# Side-chain substitutions in a nanobody against a glutathione S-transferase domain protein

The target is a glutathione S-transferase N-terminal domain-containing protein from a Candidatus Kaiserbacteria bacterium, and the sequence used here may represent one domain of it.

Target sequence: MSMLTLYYKPSCPFCHRVLQMAENLKVELTLKDVSEDEKAHAELIEKGGMDQVPYLVDDEKNIDMYESGDIIEYIRDNYANKDAESTTKARVHVGGSVCESCEG

The binder is a nanobody (VHH), a single antibody domain with the binding loops CDR1, CDR2 and CDR3.

Starting design: ELQLVESGGGLVQAGGSLTVSCAASGRGSGIPWMGWSRQAPGKERELVAVIFSRGGLWYADTVKGRFTISRDNAKNTLYLQMNSLKPEDTAMYYCAAGVTDRSVLAYWGQGTQVTVSG

Modelled complex:
């Protein structure tokens, strides 16, 4: 299993955003659906303190966080360098954005 | 301060179409997401469509395939094209824009009523 765990709900647009970005960057996540798994829901509240998704836990680095935007930046900064090499490099300001990108 | 003004609501027959608009003004640049929610009588407010600043889209299952969200960045205007409307789509439709995943903390407009008869 991945050391990155995402607590999520299938109906949550912000969770969908994180899932899509992780797929695009080829970063594997362990997924816990808090809408159907009461142990996962209890874990979310105990670890994070709020009943809010998405919530990320990185057991390797002992870091956790709410907010899809912060989660995306964290994953990109810490895990994507190995998987994102095929697309992004720039640049002398060639057309396209660096980076980037969380597809959203 | 960001201000959101909805327009385009009205009465429409079942099976018909309607587009609602949301004009955003003020500090609108850099907003990570905008979207539409609705609240039918006796129900909780629900998000139905979201657009993220980089163009990603999300739709609730109840409207997927019938509704299309879009944004004109030059005009700072958000649209919701609603097709194949059903009486169950009757609701006050609210434009929302936010910086965080907590949609309750988002900026909200006053709403525009959409009523589907038949």

Residues are numbered sequentially along each chain, without an antibody numbering scheme. The site on the target comprises Pro13, Phe14, His16, Arg17 and Ser68 in helices, together with Ser11, Gln52, Val53, Pro54 and Glu67 in loops. All structures and binding outcomes described here are computed predictions rather than measurements. Each variant makes one substitution in the best design so far and is compared with that design.

1. F52H, in CDR2, is predicted to bind far worse. The binder's Phe52 rests against Pro13, Phe14 and Arg17 of the target, whereas the histidine variant has no reliably modelled binding position. Histidine keeps a flat ring but is smaller and more polar, so it probably covers the target's proline and phenyl rings less well. The starting design remains the best so far.

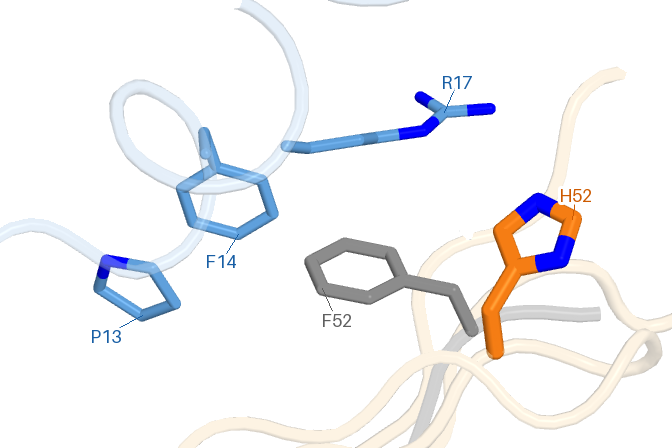
F52H overlaid on the earlier design's pose, with the old side chain in gray, the new one in orange, and target residues Pro13, Phe14 and Arg17 in blue. Throughout, dashed lines are the polar contacts of just the one model drawn; some don't hold up in repeat predictions, and the text doesn't count them.

2. D101K, in CDR3, is predicted to destabilize the complex severely. The binder's Asp101 lies against target residues Phe14, Glu67 and Ser68. It makes a backbone hydrogen bond to Glu67 and hydrogen bonds to both the backbone and side chain of Ser68. Lysine might seem a better neighbor for the negative Glu67, yet no dependable complex emerges with it. The bonds to Ser68 probably matter more than relief from charge repulsion, and Asp101 stays.

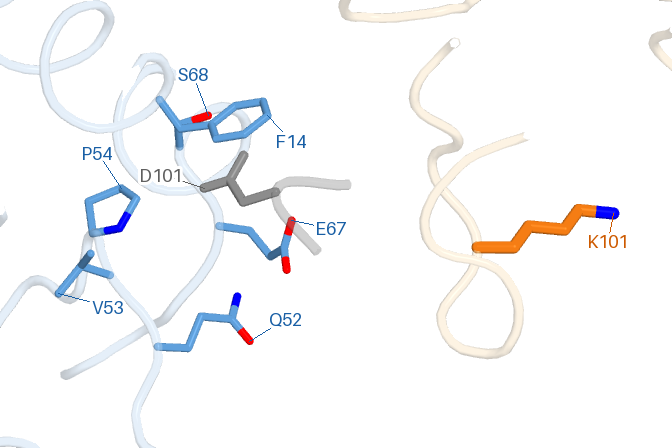
D101K superimposed on the earlier pose, among target residues including Phe14, Glu67 and Ser68.

3. W33I, in CDR1, is predicted to be highly damaging. The binder's Trp33 presses against the target's Phe14, and with isoleucine the nanobody's placement becomes uncertain. Both side chains are hydrophobic, which suggests that this contact also depends on the breadth or aromatic character of tryptophan. Trp33 is retained.

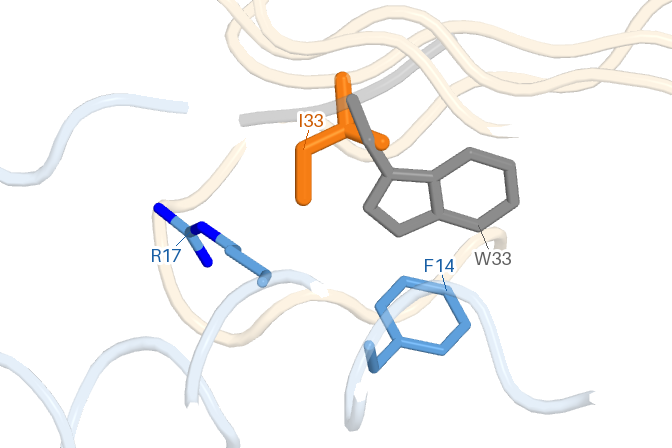
W33I placed on the earlier pose, beside target residues Phe14 and Arg17.

4. With T100K, in CDR3, the nanobody is predicted to bind much worse. Its Thr100 sits against the target's Glu67. Lysine could in principle form a salt bridge there, but the variant yields no trustworthy arrangement in which to look for one. A compact, branched threonine may fit the space or support the loop better than a long, flexible lysine. The substitution is dropped.

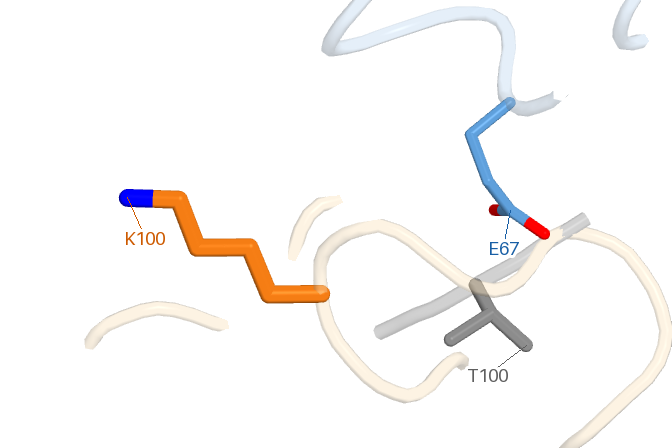
T100K overlaid on the earlier pose, next to the target's Glu67.

5. D101Y is predicted to be very damaging. This CDR3 position touches the target's Phe14, a plausible partner for an aromatic ring, but the tyrosine variant cannot be placed with any certainty. Its bulk probably prevents it from reproducing the close hydrogen bonds between aspartate and the target's Ser68. The design keeps Asp101.

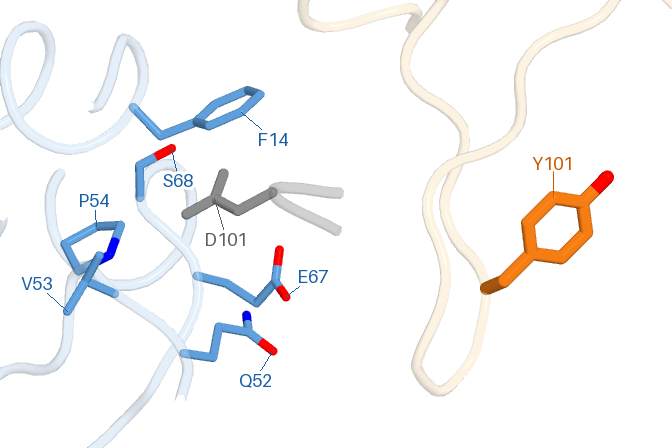
D101Y set on the earlier pose, with target residues including Phe14, Glu67 and Ser68.

6. W58Y, in CDR2, is predicted to destabilize the complex greatly. The binder's Trp58 spans Ser11, Pro13 and His16 of the target, while tyrosine leaves the binding geometry unresolved. Exchanging one aromatic residue for another looks conservative, but a single ring may be too small to cover this patch. Trp58 remains.

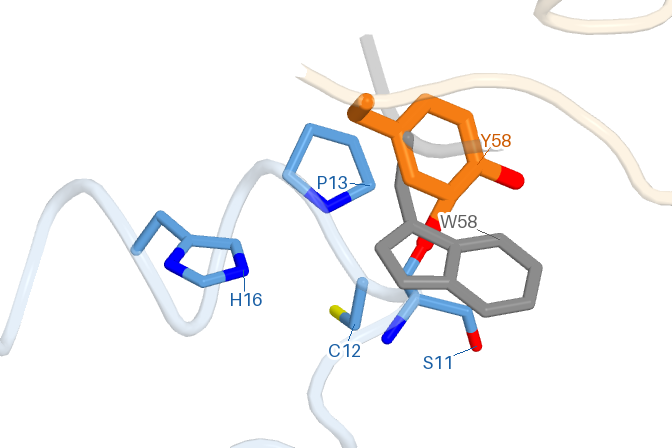
W58Y with target residues Ser11, Cys12, Pro13 and His16.

7. The CDR3 substitution D101P is predicted to make binding far worse, and no credible bound structure results. Proline lacks the carboxylate with which aspartate engages the target's Ser68. It also has no backbone amide hydrogen and restricts the loop's shape, which could disrupt the backbone bond to the target's Glu67. Either effect might contribute, and the variant is set aside.

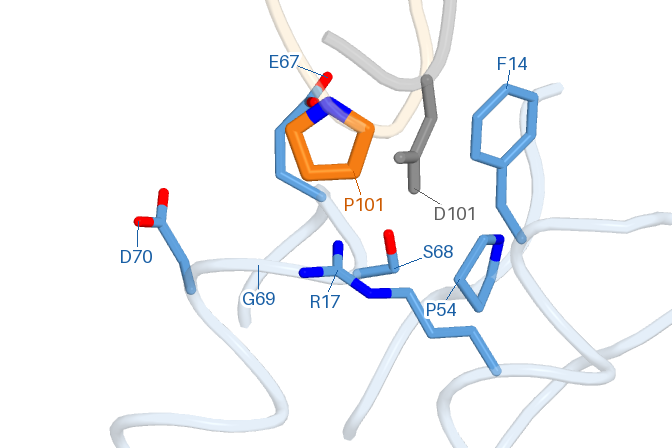
D101P superimposed on the earlier pose, near target residues including Phe14, Arg17, Glu67 and Ser68.

8. V50M, in CDR2, is predicted to be tolerated, leaving binding about the same. The binder's Val50 contacts the target's Pro13, and the longer methionine reaches Phe14 as well. The extra contact brings no clear gain, perhaps because holding a flexible side chain still offsets the benefit of burying more surface. Val50 is kept, so the starting design is still the best so far.

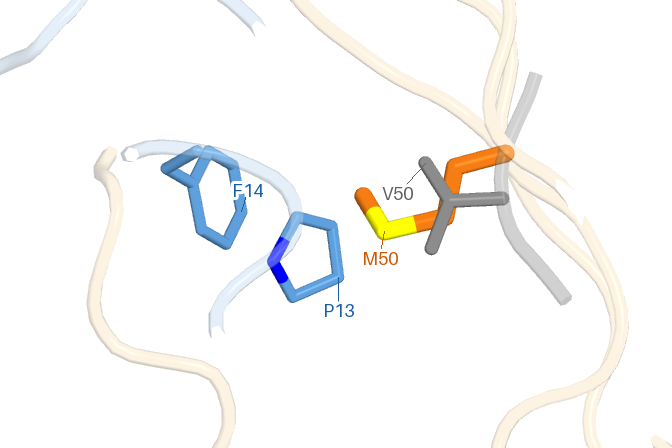
V50M beside target residues Pro13 and Phe14.

9. D101E is predicted to bind much worse. Glutamate preserves the negative charge at this CDR3 position and adds only a methylene group, yet the nanobody no longer has a well-defined place on the target. Charge alone therefore seems insufficient. The hydrogen bonds to the target's Ser68 probably require a carboxylate at the shorter reach of aspartate, which is retained.

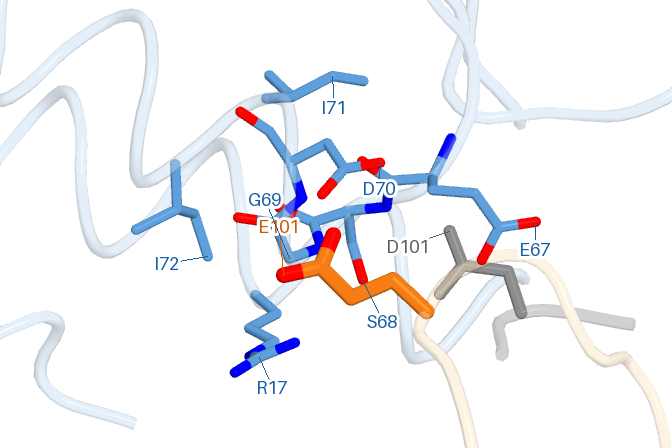
D101E laid over the earlier pose, with target residues including Arg17, Glu67, Ser68 and Asp70.

10. P32D, in CDR1, is predicted to be strongly advantageous. The binder's Pro32 has no consistent contact with the target, whereas Asp32 forms a salt bridge with the target's Arg17, and the nanobody shifts on the site. Pairing with this positive charge is a likely source of the gain, although removing proline may also let the loop settle differently. The variant carrying Asp32 becomes the best design so far.

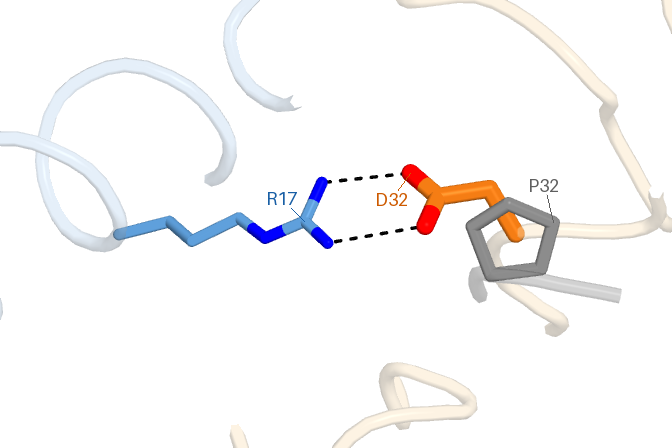
P32D with the target's Arg17.

11. L105R, in CDR3, is predicted to be severely damaging. The binder's Leu105 makes no lasting contact with the target, and the arginine variant gives no reliable complex, so the contacts do not explain the result. One possibility is that leucine helps hold CDR3 in shape from within the nanobody. Leu105 stays.

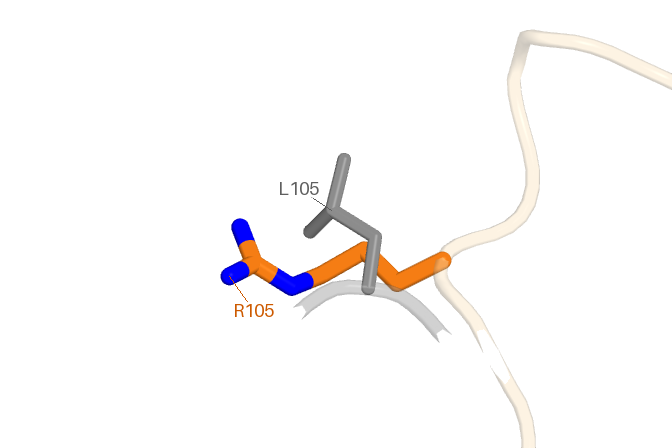
L105R overlaid on the earlier pose, with no target residue near enough to draw.

12. R54D, in CDR2, is predicted to stabilize the complex. The binder's Arg54, which lies near the target's Arg76 in the starting design, only grazes the target's Arg17 in the best design so far. Both arrangements put positive charges close together. Asp54 instead forms a salt bridge with Arg17, and the binding position adjusts. Reversing the charge plausibly turns a repulsion into an attraction. Asp54 is carried forward with Asp32.

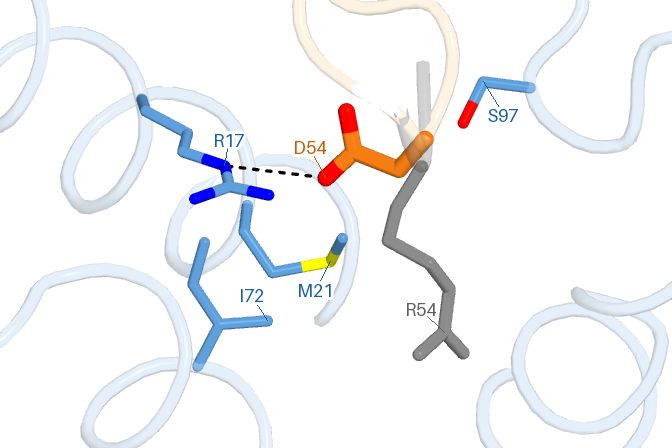
R54D with the previous binder superimposed on the new pose, showing target residues Arg17, Met21, Ile72 and Ser97.

13. L57S, in CDR2, is predicted to be tolerated, with no clear gain or loss. Leucine and serine each make only glancing contact with the target's His16, although the nanobody moves. The similar outcome for such different side chains suggests that this one contributes little, unlike the binder's adjacent Trp58. The design keeps Leu57.

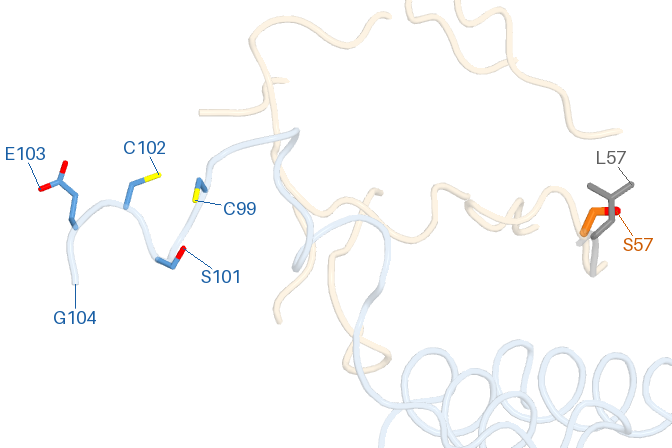
L57S with target residues Cys99, Ser101, Cys102, Glu103 and Gly104.

14. With S103V, in CDR3, the nanobody is predicted to bind better. Its Ser103 has no persistent partner on the target, while Val103 settles against the target's Phe14. The nanobody repositions, and its Arg102 loses packing against the target's Gln52. The new nonpolar contact with the phenyl ring appears to outweigh that loss. Val103 joins Asp32 and Asp54 in the best design so far.

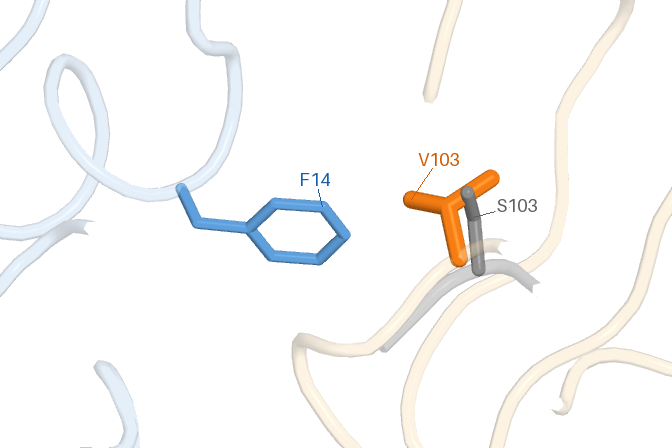
S103V beside the target's Phe14.

15. G28I, in CDR1, is predicted to leave binding essentially unchanged. Neither glycine nor isoleucine maintains contact with the target, so the added hydrophobic side chain probably has no target surface to cover. Gly28 is retained.

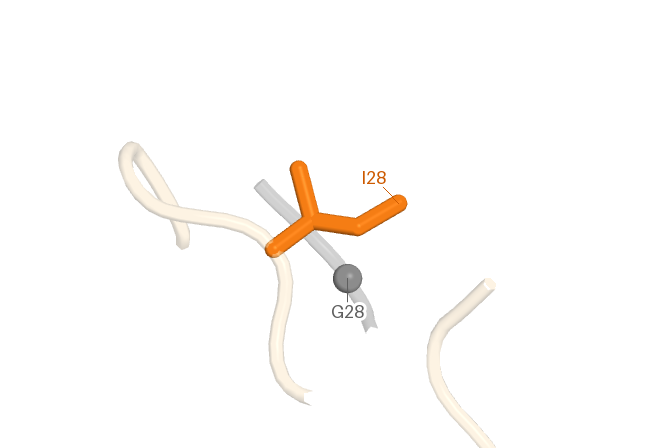
G28I, with no target residue close enough to be shown.

16. D101V is predicted to destabilize the complex sharply, and the variant's binding position is uncertain. Valine suits the nearby CDR3 position 103, which also touches the target's Phe14, but here it removes a side chain that hydrogen bonds to the target's Ser68. Together with the lysine, tyrosine, proline and glutamate variants, this suggests that both the length and the polar tip of aspartate matter. Asp101 is kept.

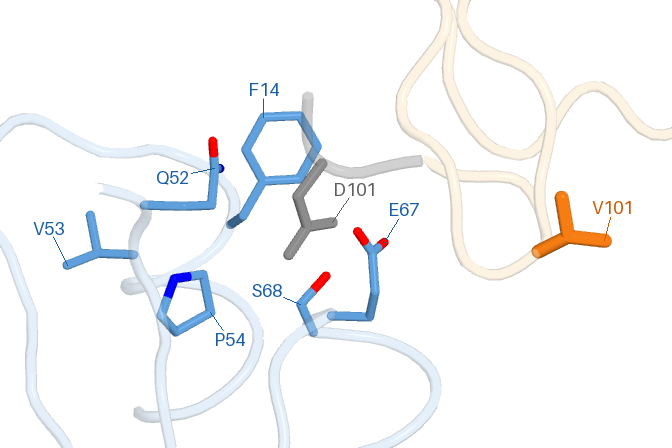
D101V placed on the earlier pose, among target residues including Phe14, Glu67 and Ser68.

The best design overall is variant 14, which combines P32D, R54D and S103V. It is predicted to bind far better than the starting design, and its interface is modelled with confidence.

Final design: ELQLVESGGGLVQAGGSLTVSCAASGRGSGIDWMGWSRQAPGKERELVAVIFSDGGLWYADTVKGRFTISRDNAKNTLYLQMNSLKPEDTAMYYCAAGVTDRVVLAYWGQGTQVTVSG

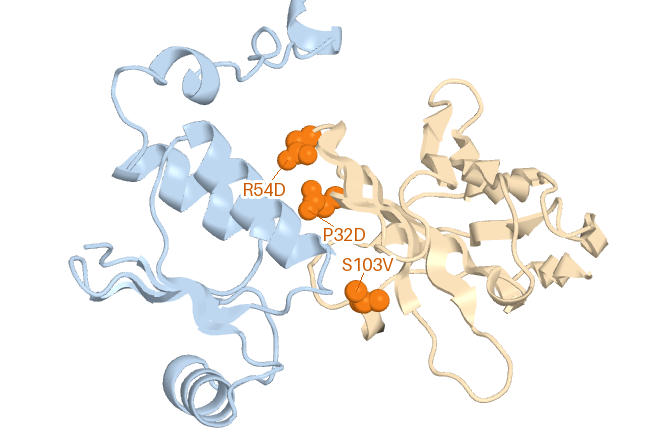
The whole final complex, with the target in pale blue, the binder in pale orange, and the side chains that differ from the start as orange spheres.

Against this target, the predictions favor a broad nonpolar cover over Pro13 and Phe14. The binder supplies it with Trp33 and Val103 on Phe14, Val50 on Pro13, Phe52 across both, and Trp58 on Pro13 and His16. Large aromatic side chains are preferred at binder positions 33 and 58 and a nonpolar ring at 52, while position 50 accepts valine or methionine.

Around that patch, the predictions favor aspartates at binder positions 32 and 54 to pair with the target's Arg17. They also favor the binder's compact Thr100 against the target's Glu67, and its Asp101 hydrogen bonded to Glu67 and Ser68. They argue against lysine at 100 or 101 despite the nearby negative charge, against even glutamate in place of Asp101, and against shrinking the aromatic residues. Arginine in place of the binder's Leu105 is also disfavored, although that leucine has no regular target contact, and the substitutions tried at binder positions 28 and 57 offer no predicted benefit.